Mutating a nanobody against a bacterial putative addiction module antidote protein

The target was a putative addiction module antidote protein from bacteria.

Target sequence: MNVTTKHDDWLSEQLKDANFAAEYLNAASEDDDPKTYLTALRKVVDARGGMASTAEKAHLSRETLYRTLSTRGNPTIRTLNAVLKATGLKFAVTAH

Starting nanobody, numbered sequentially rather than by an antibody scheme: QVQLQESGGGLVQAGGSLRLSCTTSGRTSSLRAMSWFRQAPGEEREFVGAIRWSSGYAYYADSVKGRFTISRDNAKNTFYLQMNSLKTEDTAVYYCAATTKSPPEPDEKSFDYWGQGTQVTVSS

Backbone model:
Amino acid sequence: MNVTTKHDDWLSEQLKDANFAAEYLNAASEDDDPKTYLTALRKVVDARGGMASTAEKAHLSRETLYRTLSTRGNPTIRTLNAVLKATGLKFAVTAH
Amino acid sequence: QVQLQESGGGLVQAGGSLRLSCTTSGRTSSLRAMSWFRQAPGEEREFVGAIRWSSGYAYYADSVKGRFTISRDNAKNTFYLQMNSLKTEDTAVYYCAATTKSPPEPDEKSFDYWGQGTQVTVSS
């Protein structure tokens, strides 16, 4: 049973929408600190199936996924792509 | 620092429309998002909606979705909240807020810069 704030529940519901989730991650990537992106990605994973389901789809143990997506994690590009794919998303690069 | 100033508040009848403005000044190049919050008497400040600076992507609280629209002008110094189909429960002081952090969360603690607020009163 989770104890969450009202806006946390709202955010979790919005992240179930793939377009919202993609824009959320894109916003997080604008921060120079890569830990911002990992924090946002954990929220996306939690909203779009949870850590257990995502780990299964990405062919990772749950512990590896938790550690890799933690604020001290440094996931490989392969791991990031697998996690995004498992949550219905993919990398895209845009010009700035 | 960044300074924010709301304007456009006032009295409007239920079912009516009102547009609020938020003018930004100062070191605005580092801003990543702008948000509107509101606070009714005796209540906590409530998230209304936000717009991301670079993409223009906007999102809203369920209570205002479909009725309120956040936009910005091409000069990037003014943001708007278009409020349509107003209800008496929309009566509140409306605040604009901005952050240099991304992604913006619908939590007031995520925003570092705040305006002074503008009163919106919706009469029945």
């Amino acid at each position: 049973m989770n104890v969450t704030t009202k806006h946390d529940d709202w955010l979790s519901e919005q992240l179930k929408d793939a377009n919202f989730a993609a824009e959320y991650l894109n916003a997080a990537s604008e921060d120079d600190d890569p830990k911002t992106y990992l924090t946002a990605l954990r929220k996306v994973v939690d909203a779009r199936g949870g850590m257990a389901s995502t780990a299964e789809k990405a062919h990772l143990s749950r512990e590896t996924l938790y550690r890799t997506l933690s604020t001290r994690g440094n996931p490989t590009i392969r791991t990031l792509n697998a996690v995004l794919k498992a949550t219905g998303l993919k990398f895209a690069v845009t010009a700035h | 620092q960044v300074q924010l100033q709301e304007s456009g508040g006032g009295l409007v009848q239920a079912g009516g429309s009102l547009r609020l403005s938020c003018t930004t000044s100062g070191r605005t190049s580092s801003l990543r998002a702008m948000s509107w919050f509101r606070q009714a008497p005796g209540e906590e400040r409530e998230f209304v909606g936000a717009i991301r600076w670079s993409s223009g992507y906007a999102y809203y609280a369920d209570s205002v979705k479909g009725r309120f629209t956040i936009s910005r002008d091409n000069a990037k110094n003014t943001f708007y909240l278009q409020m349509n189909s107003l209800k008496t429960e929309d009566t509140a002081v409306y605040y604009c807020a901005a952050t240099t952090k991304s992604p913006p969360e619908p939590d007031e603690k995520s925003f570092d810069y705040w305006g002074q607020g503008t009163q919106v009163t919706v009469s029945s």

Every structure and binding effect described here was predicted by computation, and none was measured.

The first mutant carried S102K in the nanobody's CDR3, and computed binding went down. A small hydroxyl side chain had become a long, positively charged one. Neither the starting design nor the mutant could be placed reliably on the target, so there were no contacts to explain the drop. The starting design remained the baseline, the best design so far and the one on which the next mutant was built.

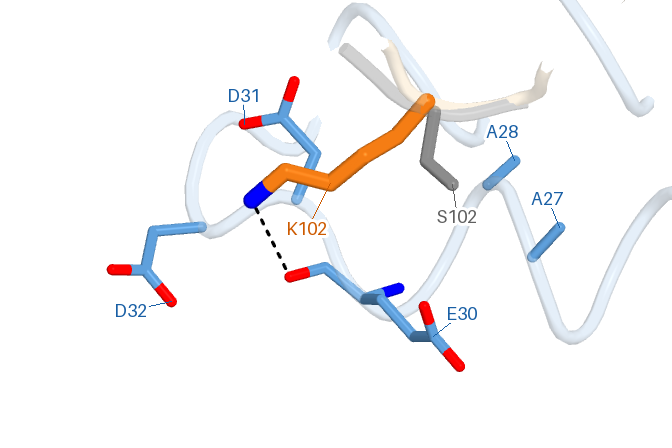
S102K near target A27, A28, E30, D31 and D32, with the old side chain in gray, the new one in orange and target residues in blue. Dashes in these pictures mark polar contacts in a single prediction; the discussion ignores those that don't recur across predictions.

With Y57Q in CDR2, computed binding went down as well. Glutamine kept the ability to hydrogen bond but gave up the aromatic ring. That hinted that the ring was useful, although the binding mode was too uncertain to say what it touched.

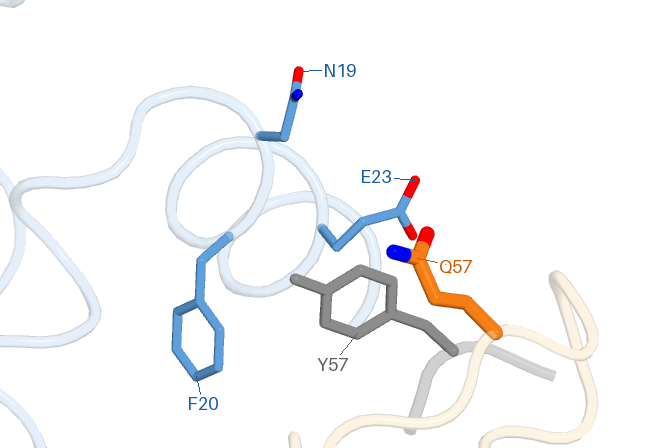
Y57Q beside target N19, F20 and E23.

R32N in CDR1 left computed binding about the same. Trading a long cation for a short neutral amide made no evident difference to a nanobody that still lacked a settled position on the target, and the baseline kept its arginine.

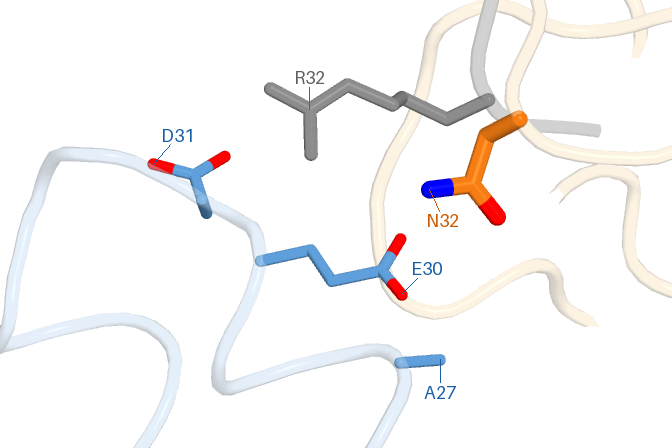
R32N with target A27, E30 and D31.

The next mutant combined E105I and D107T in CDR3, and computed binding was essentially unchanged. Two negative charges gave way to neutral, beta-branched side chains, but the docking stayed ambiguous. Neither mutation was carried forward.

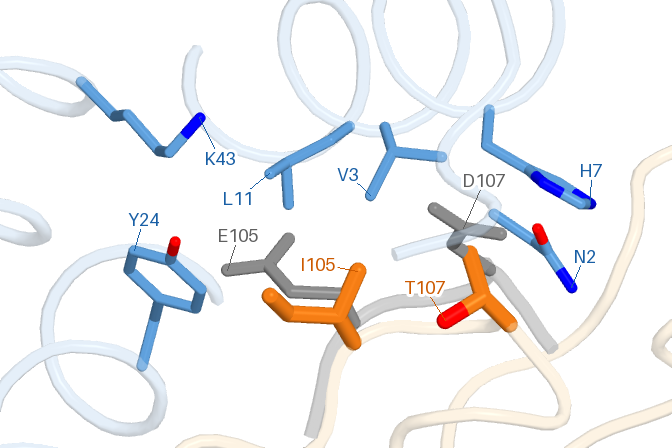
E105I and D107T among target N2, V3, H7, L11, Y24 and K43.

Pairing Y57R in CDR2 with E105K in CDR3 sent computed binding down. This removed an aromatic ring and made the nanobody considerably more positive. With no trustworthy model of the complex, and neither mutation tested alone, the loss could not be assigned to either one.

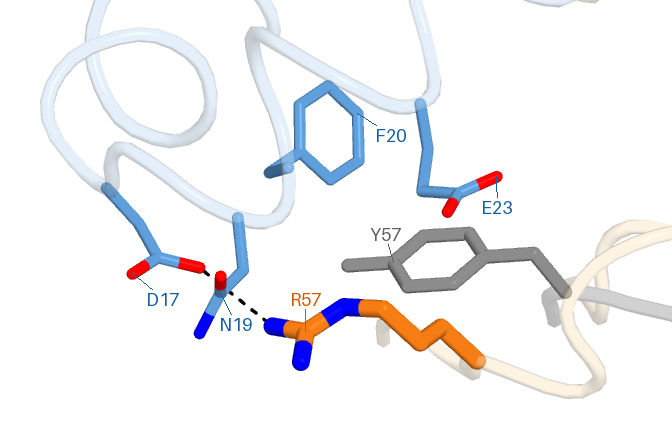
Y57R next to target D17, N19, F20 and E23.

For P103E in CDR3, computed binding went down. Glutamate added a charge and released the backbone restraint that proline imposes. Either could have mattered, but there was no dependable interface to inspect, and the proline stayed.

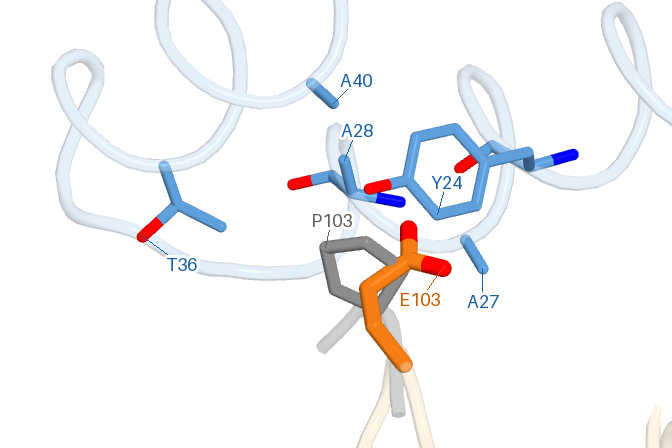
P103E with target Y24, A27, A28, T36 and A40.

Y57P in CDR2 also took computed binding down. Proline lacks both the broad face of tyrosine and a backbone NH. The placement remained unresolved, but since residues as different as glutamine and proline had each fared worse here, loss of the aromatic ring was a plausible common cause.

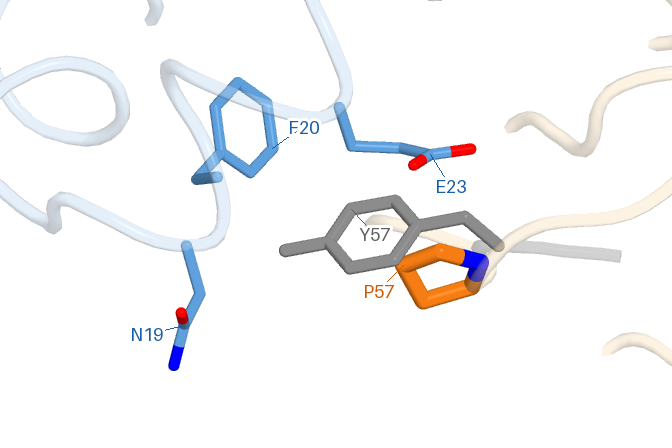
Y57P alongside target N19, F20 and E23.

S54G and Y57R came together in CDR2, and computed binding went down. Glycine may have loosened the loop, while arginine again displaced the ring. No reliable contacts were available to separate those effects, and the starting design was still the baseline.

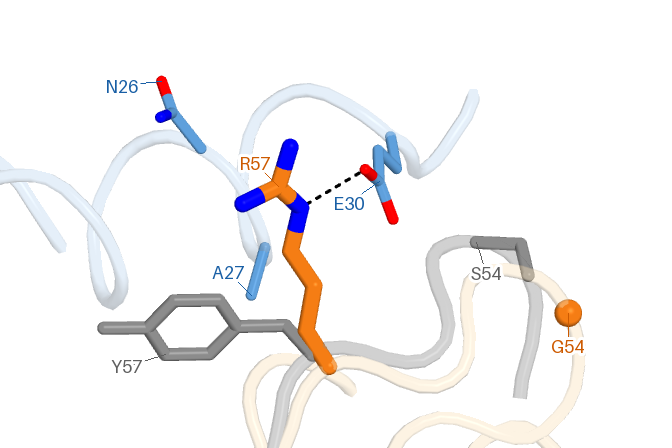
Y57R and S54G near target N26, A27 and E30, with the old binder laid onto the new pose.

With Y57F in CDR2 and P104L in CDR3, computed binding went up. Unlike its parent, this mutant took up a well-defined position on the target's helices. Nanobody F57 lay against target N19, F20 and E23, and nanobody L104 rested on target Y24, A27 and A28. Phenylalanine kept the ring while shedding the hydroxyl, and leucine offered a longer hydrophobic reach than proline. Both seemed suited to a surface rich in aromatic rings and alanine methyl groups, though this mutant could not apportion the credit. It became the baseline with both mutations.

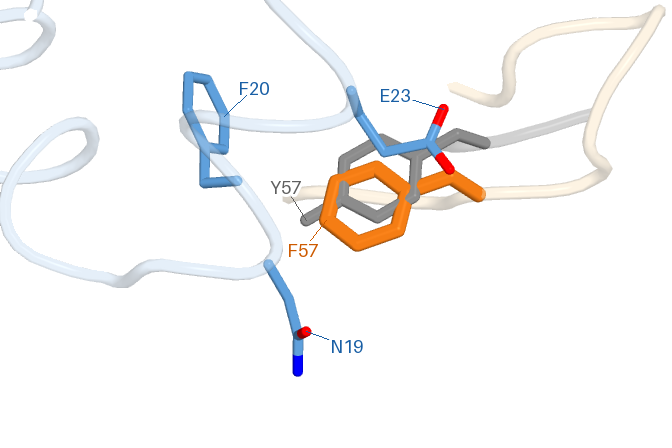
Y57F beside target N19, F20 and E23.

F57S, made on that new baseline, drove computed binding sharply down. The phenylalanine had covered target N19, F20 and E23, and with serine in its place the whole nanobody lost its defined position. Serine was presumably too small and polar to cover that patch. This agreed with the earlier mutants, in which every nonaromatic replacement at 57 had accompanied a drop. F57 was retained.

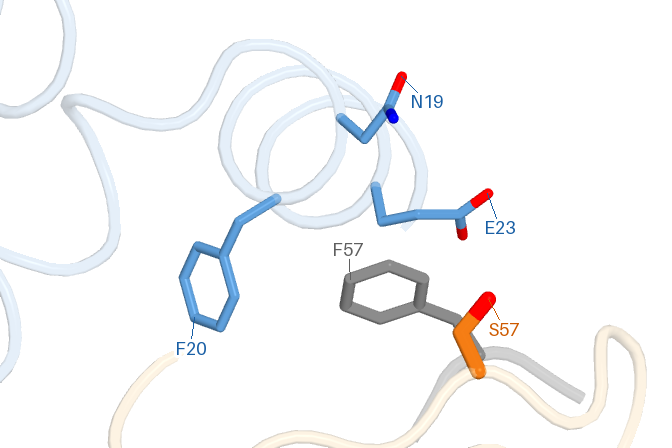
F57S with target N19, F20 and E23.

When S54A in CDR2 was combined with E105T in CDR3, computed binding went up. Nanobody S54 had hydrogen bonded to target E30, which alanine only grazed. Nanobody E105 had hydrogen bonded to target H7, packed against H7 and L11 and formed a salt bridge with K43, but it had also sat close to the like charge of target D8. Threonine gave all this up for a glancing contact with target W10. Elsewhere, nanobody L104 reached target F20 and nanobody D107 settled against target H7, while framework residue F47 lost its contact with target W10.

Relief of the repulsion, or a better seating of CDR3, may have outweighed the lost polar bonds, which are often worth little when water competes for the same groups. The two mutations were not tested separately, and both entered the baseline.

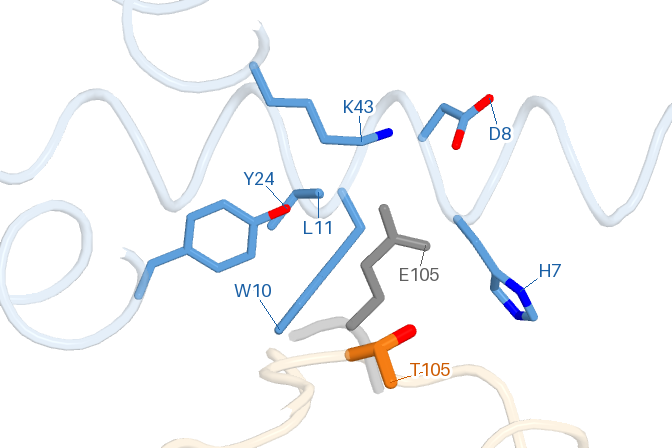
E105T among target H7, D8, W10, L11, Y24 and K43.

The CDR3 pair P106G and D107H brought computed binding down. Nanobody P106 had packed against target H7 and W10, whereas glycine hardly reached either. Histidine at 107 kept the contact with target H7 and added one with target V3. Lost packing and a floppier loop at 106 offered one explanation, and loss of the negative charge at 107 another. Neither mutation was kept.

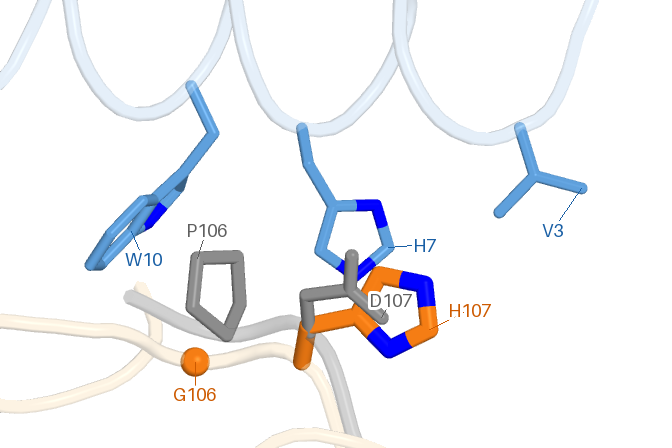
D107H and P106G near target V3, H7 and W10.

P106D was then made alone, and computed binding went up by a large margin. Aspartate preserved the packing against target H7 and W10 and added a hydrogen bond to H7. Its neighbor D107 also gained a hydrogen bond to that histidine, framework residue E44 formed a salt bridge with target K6, and nanobody L104 picked up packing against target A27. In exchange, target E23 lost its salt bridge to nanobody R52 and its hydrogen bond to nanobody S55.

A short carboxylate is a good acceptor for a histidine NH, and here it seemed to anchor CDR3 without sacrificing surface contact. Proline's rigidity was evidently dispensable at this position. The baseline took on D106.

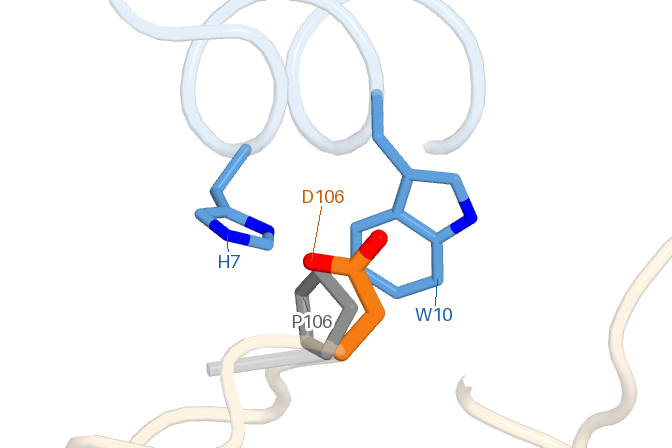
P106D next to target H7 and W10.

With L104I in CDR3, computed binding went up again. Leucine had touched target F20, E23, Y24 and A27, and isoleucine held on to all but E23. Over in CDR1, nanobody R32 gained both packing and a salt bridge with target E30. Because the two side chains are isomers, the gain probably came from shape: branching nearer the backbone may have fitted the patch better and let CDR1 approach. This mutant became the baseline.

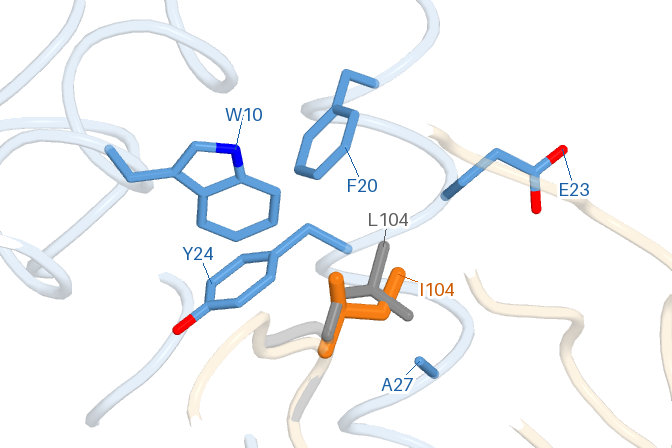
L104I with target W10, F20, E23, Y24 and A27.

R52W in CDR2 sent computed binding a long way down. The arginine had formed a salt bridge with target E30, whereas tryptophan spread over target F20, E23, Y24 and A27, much of it surface that nanobody I104 already used. I104 lost target F20 and Y24, and nanobody R32 lost its own salt bridge to E30. There were new contacts, with nanobody S102 hydrogen bonding to the backbone of target A27 and nanobody P103 leaning on target Y24 and A27, but they did not compensate. The bulky indole appeared to compete with CDR3 while undoing the charge pairing, so R52 stayed.

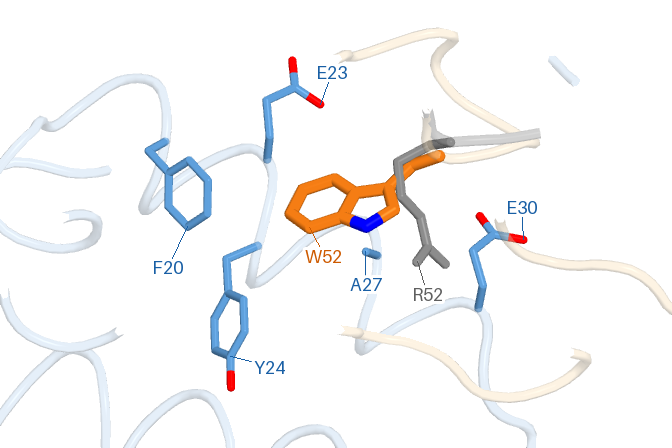
R52W among target F20, E23, Y24, A27 and E30.

I104P restored the original CDR3 residue, and computed binding went down steeply. Where isoleucine had sat against target F20, Y24 and A27, proline made no lasting contact. Nanobody R52 gained a salt bridge with target E23 and packing against N26, and nanobody S55 hydrogen bonded to E23 again, but these apparently could not replace the hydrophobic contact. As a single mutation, it showed that position 104 mattered in its own right in this background. The baseline kept isoleucine.

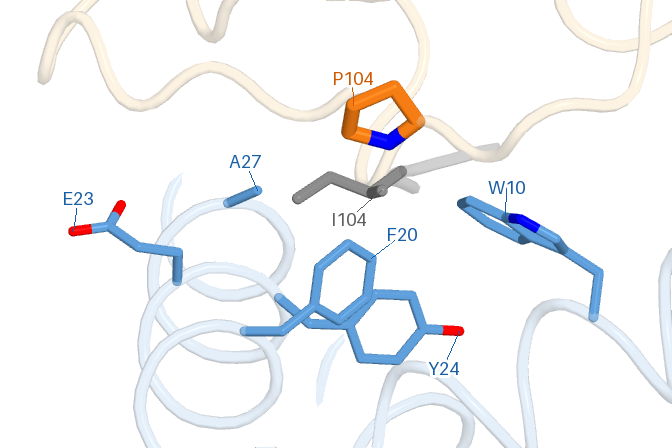
I104P near target W10, F20, E23, Y24 and A27.

The best design overall was therefore the L104I mutant, which differed from the start by S54A, Y57F, P104I, E105T and P106D. Its computed binding was far above that of the starting nanobody, and its interface was predicted with confidence.

Final nanobody: QVQLQESGGGLVQAGGSLRLSCTTSGRTSSLRAMSWFRQAPGEEREFVGAIRWASGFAYYADSVKGRFTISRDNAKNTFYLQMNSLKTEDTAVYYCAATTKSPITDDEKSFDYWGQGTQVTVSS

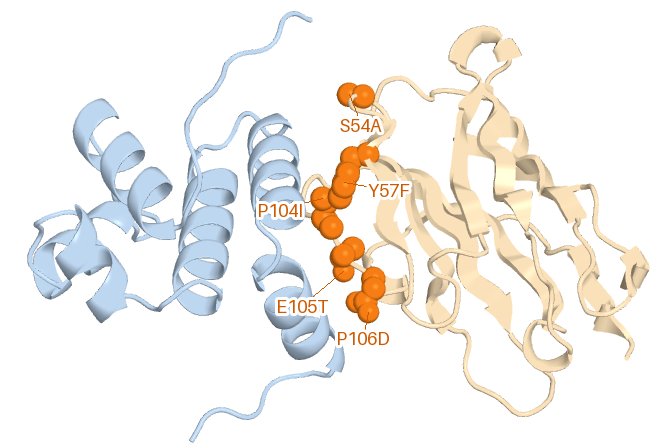
The whole final complex, with the target in pale blue, the nanobody in pale orange and the side chains that differ from the start as orange spheres.

Taken together, the predictions favored a binder that covered the target's helical surface around F20, Y24 and A27 with well-fitted hydrophobic side chains. That meant an aromatic ring at nanobody position 57 against target F20 and E23, and a branched aliphatic residue at 104, with isoleucine ahead of leucine. Nanobody Y59, which was never mutated, added packing against target W10 and F20. Around this core, the predictions favored aspartate at 106, hydrogen bonded to target H7 and lying against H7 and W10, with nanobody D107 beside it. Arginines at nanobody 32 and 52 paired with target E30, although R32 was tested only before a binding mode had emerged. Small neutral residues at 54 and 105 were favored as a pair.

The predictions went against nonaromatic residues at 57, proline at 104, a bulky aromatic at 52, and glycine at 106 combined with histidine at 107. Lysine at 102 and glutamate at 103 were also disfavored in the starting background, for reasons the structures could not show.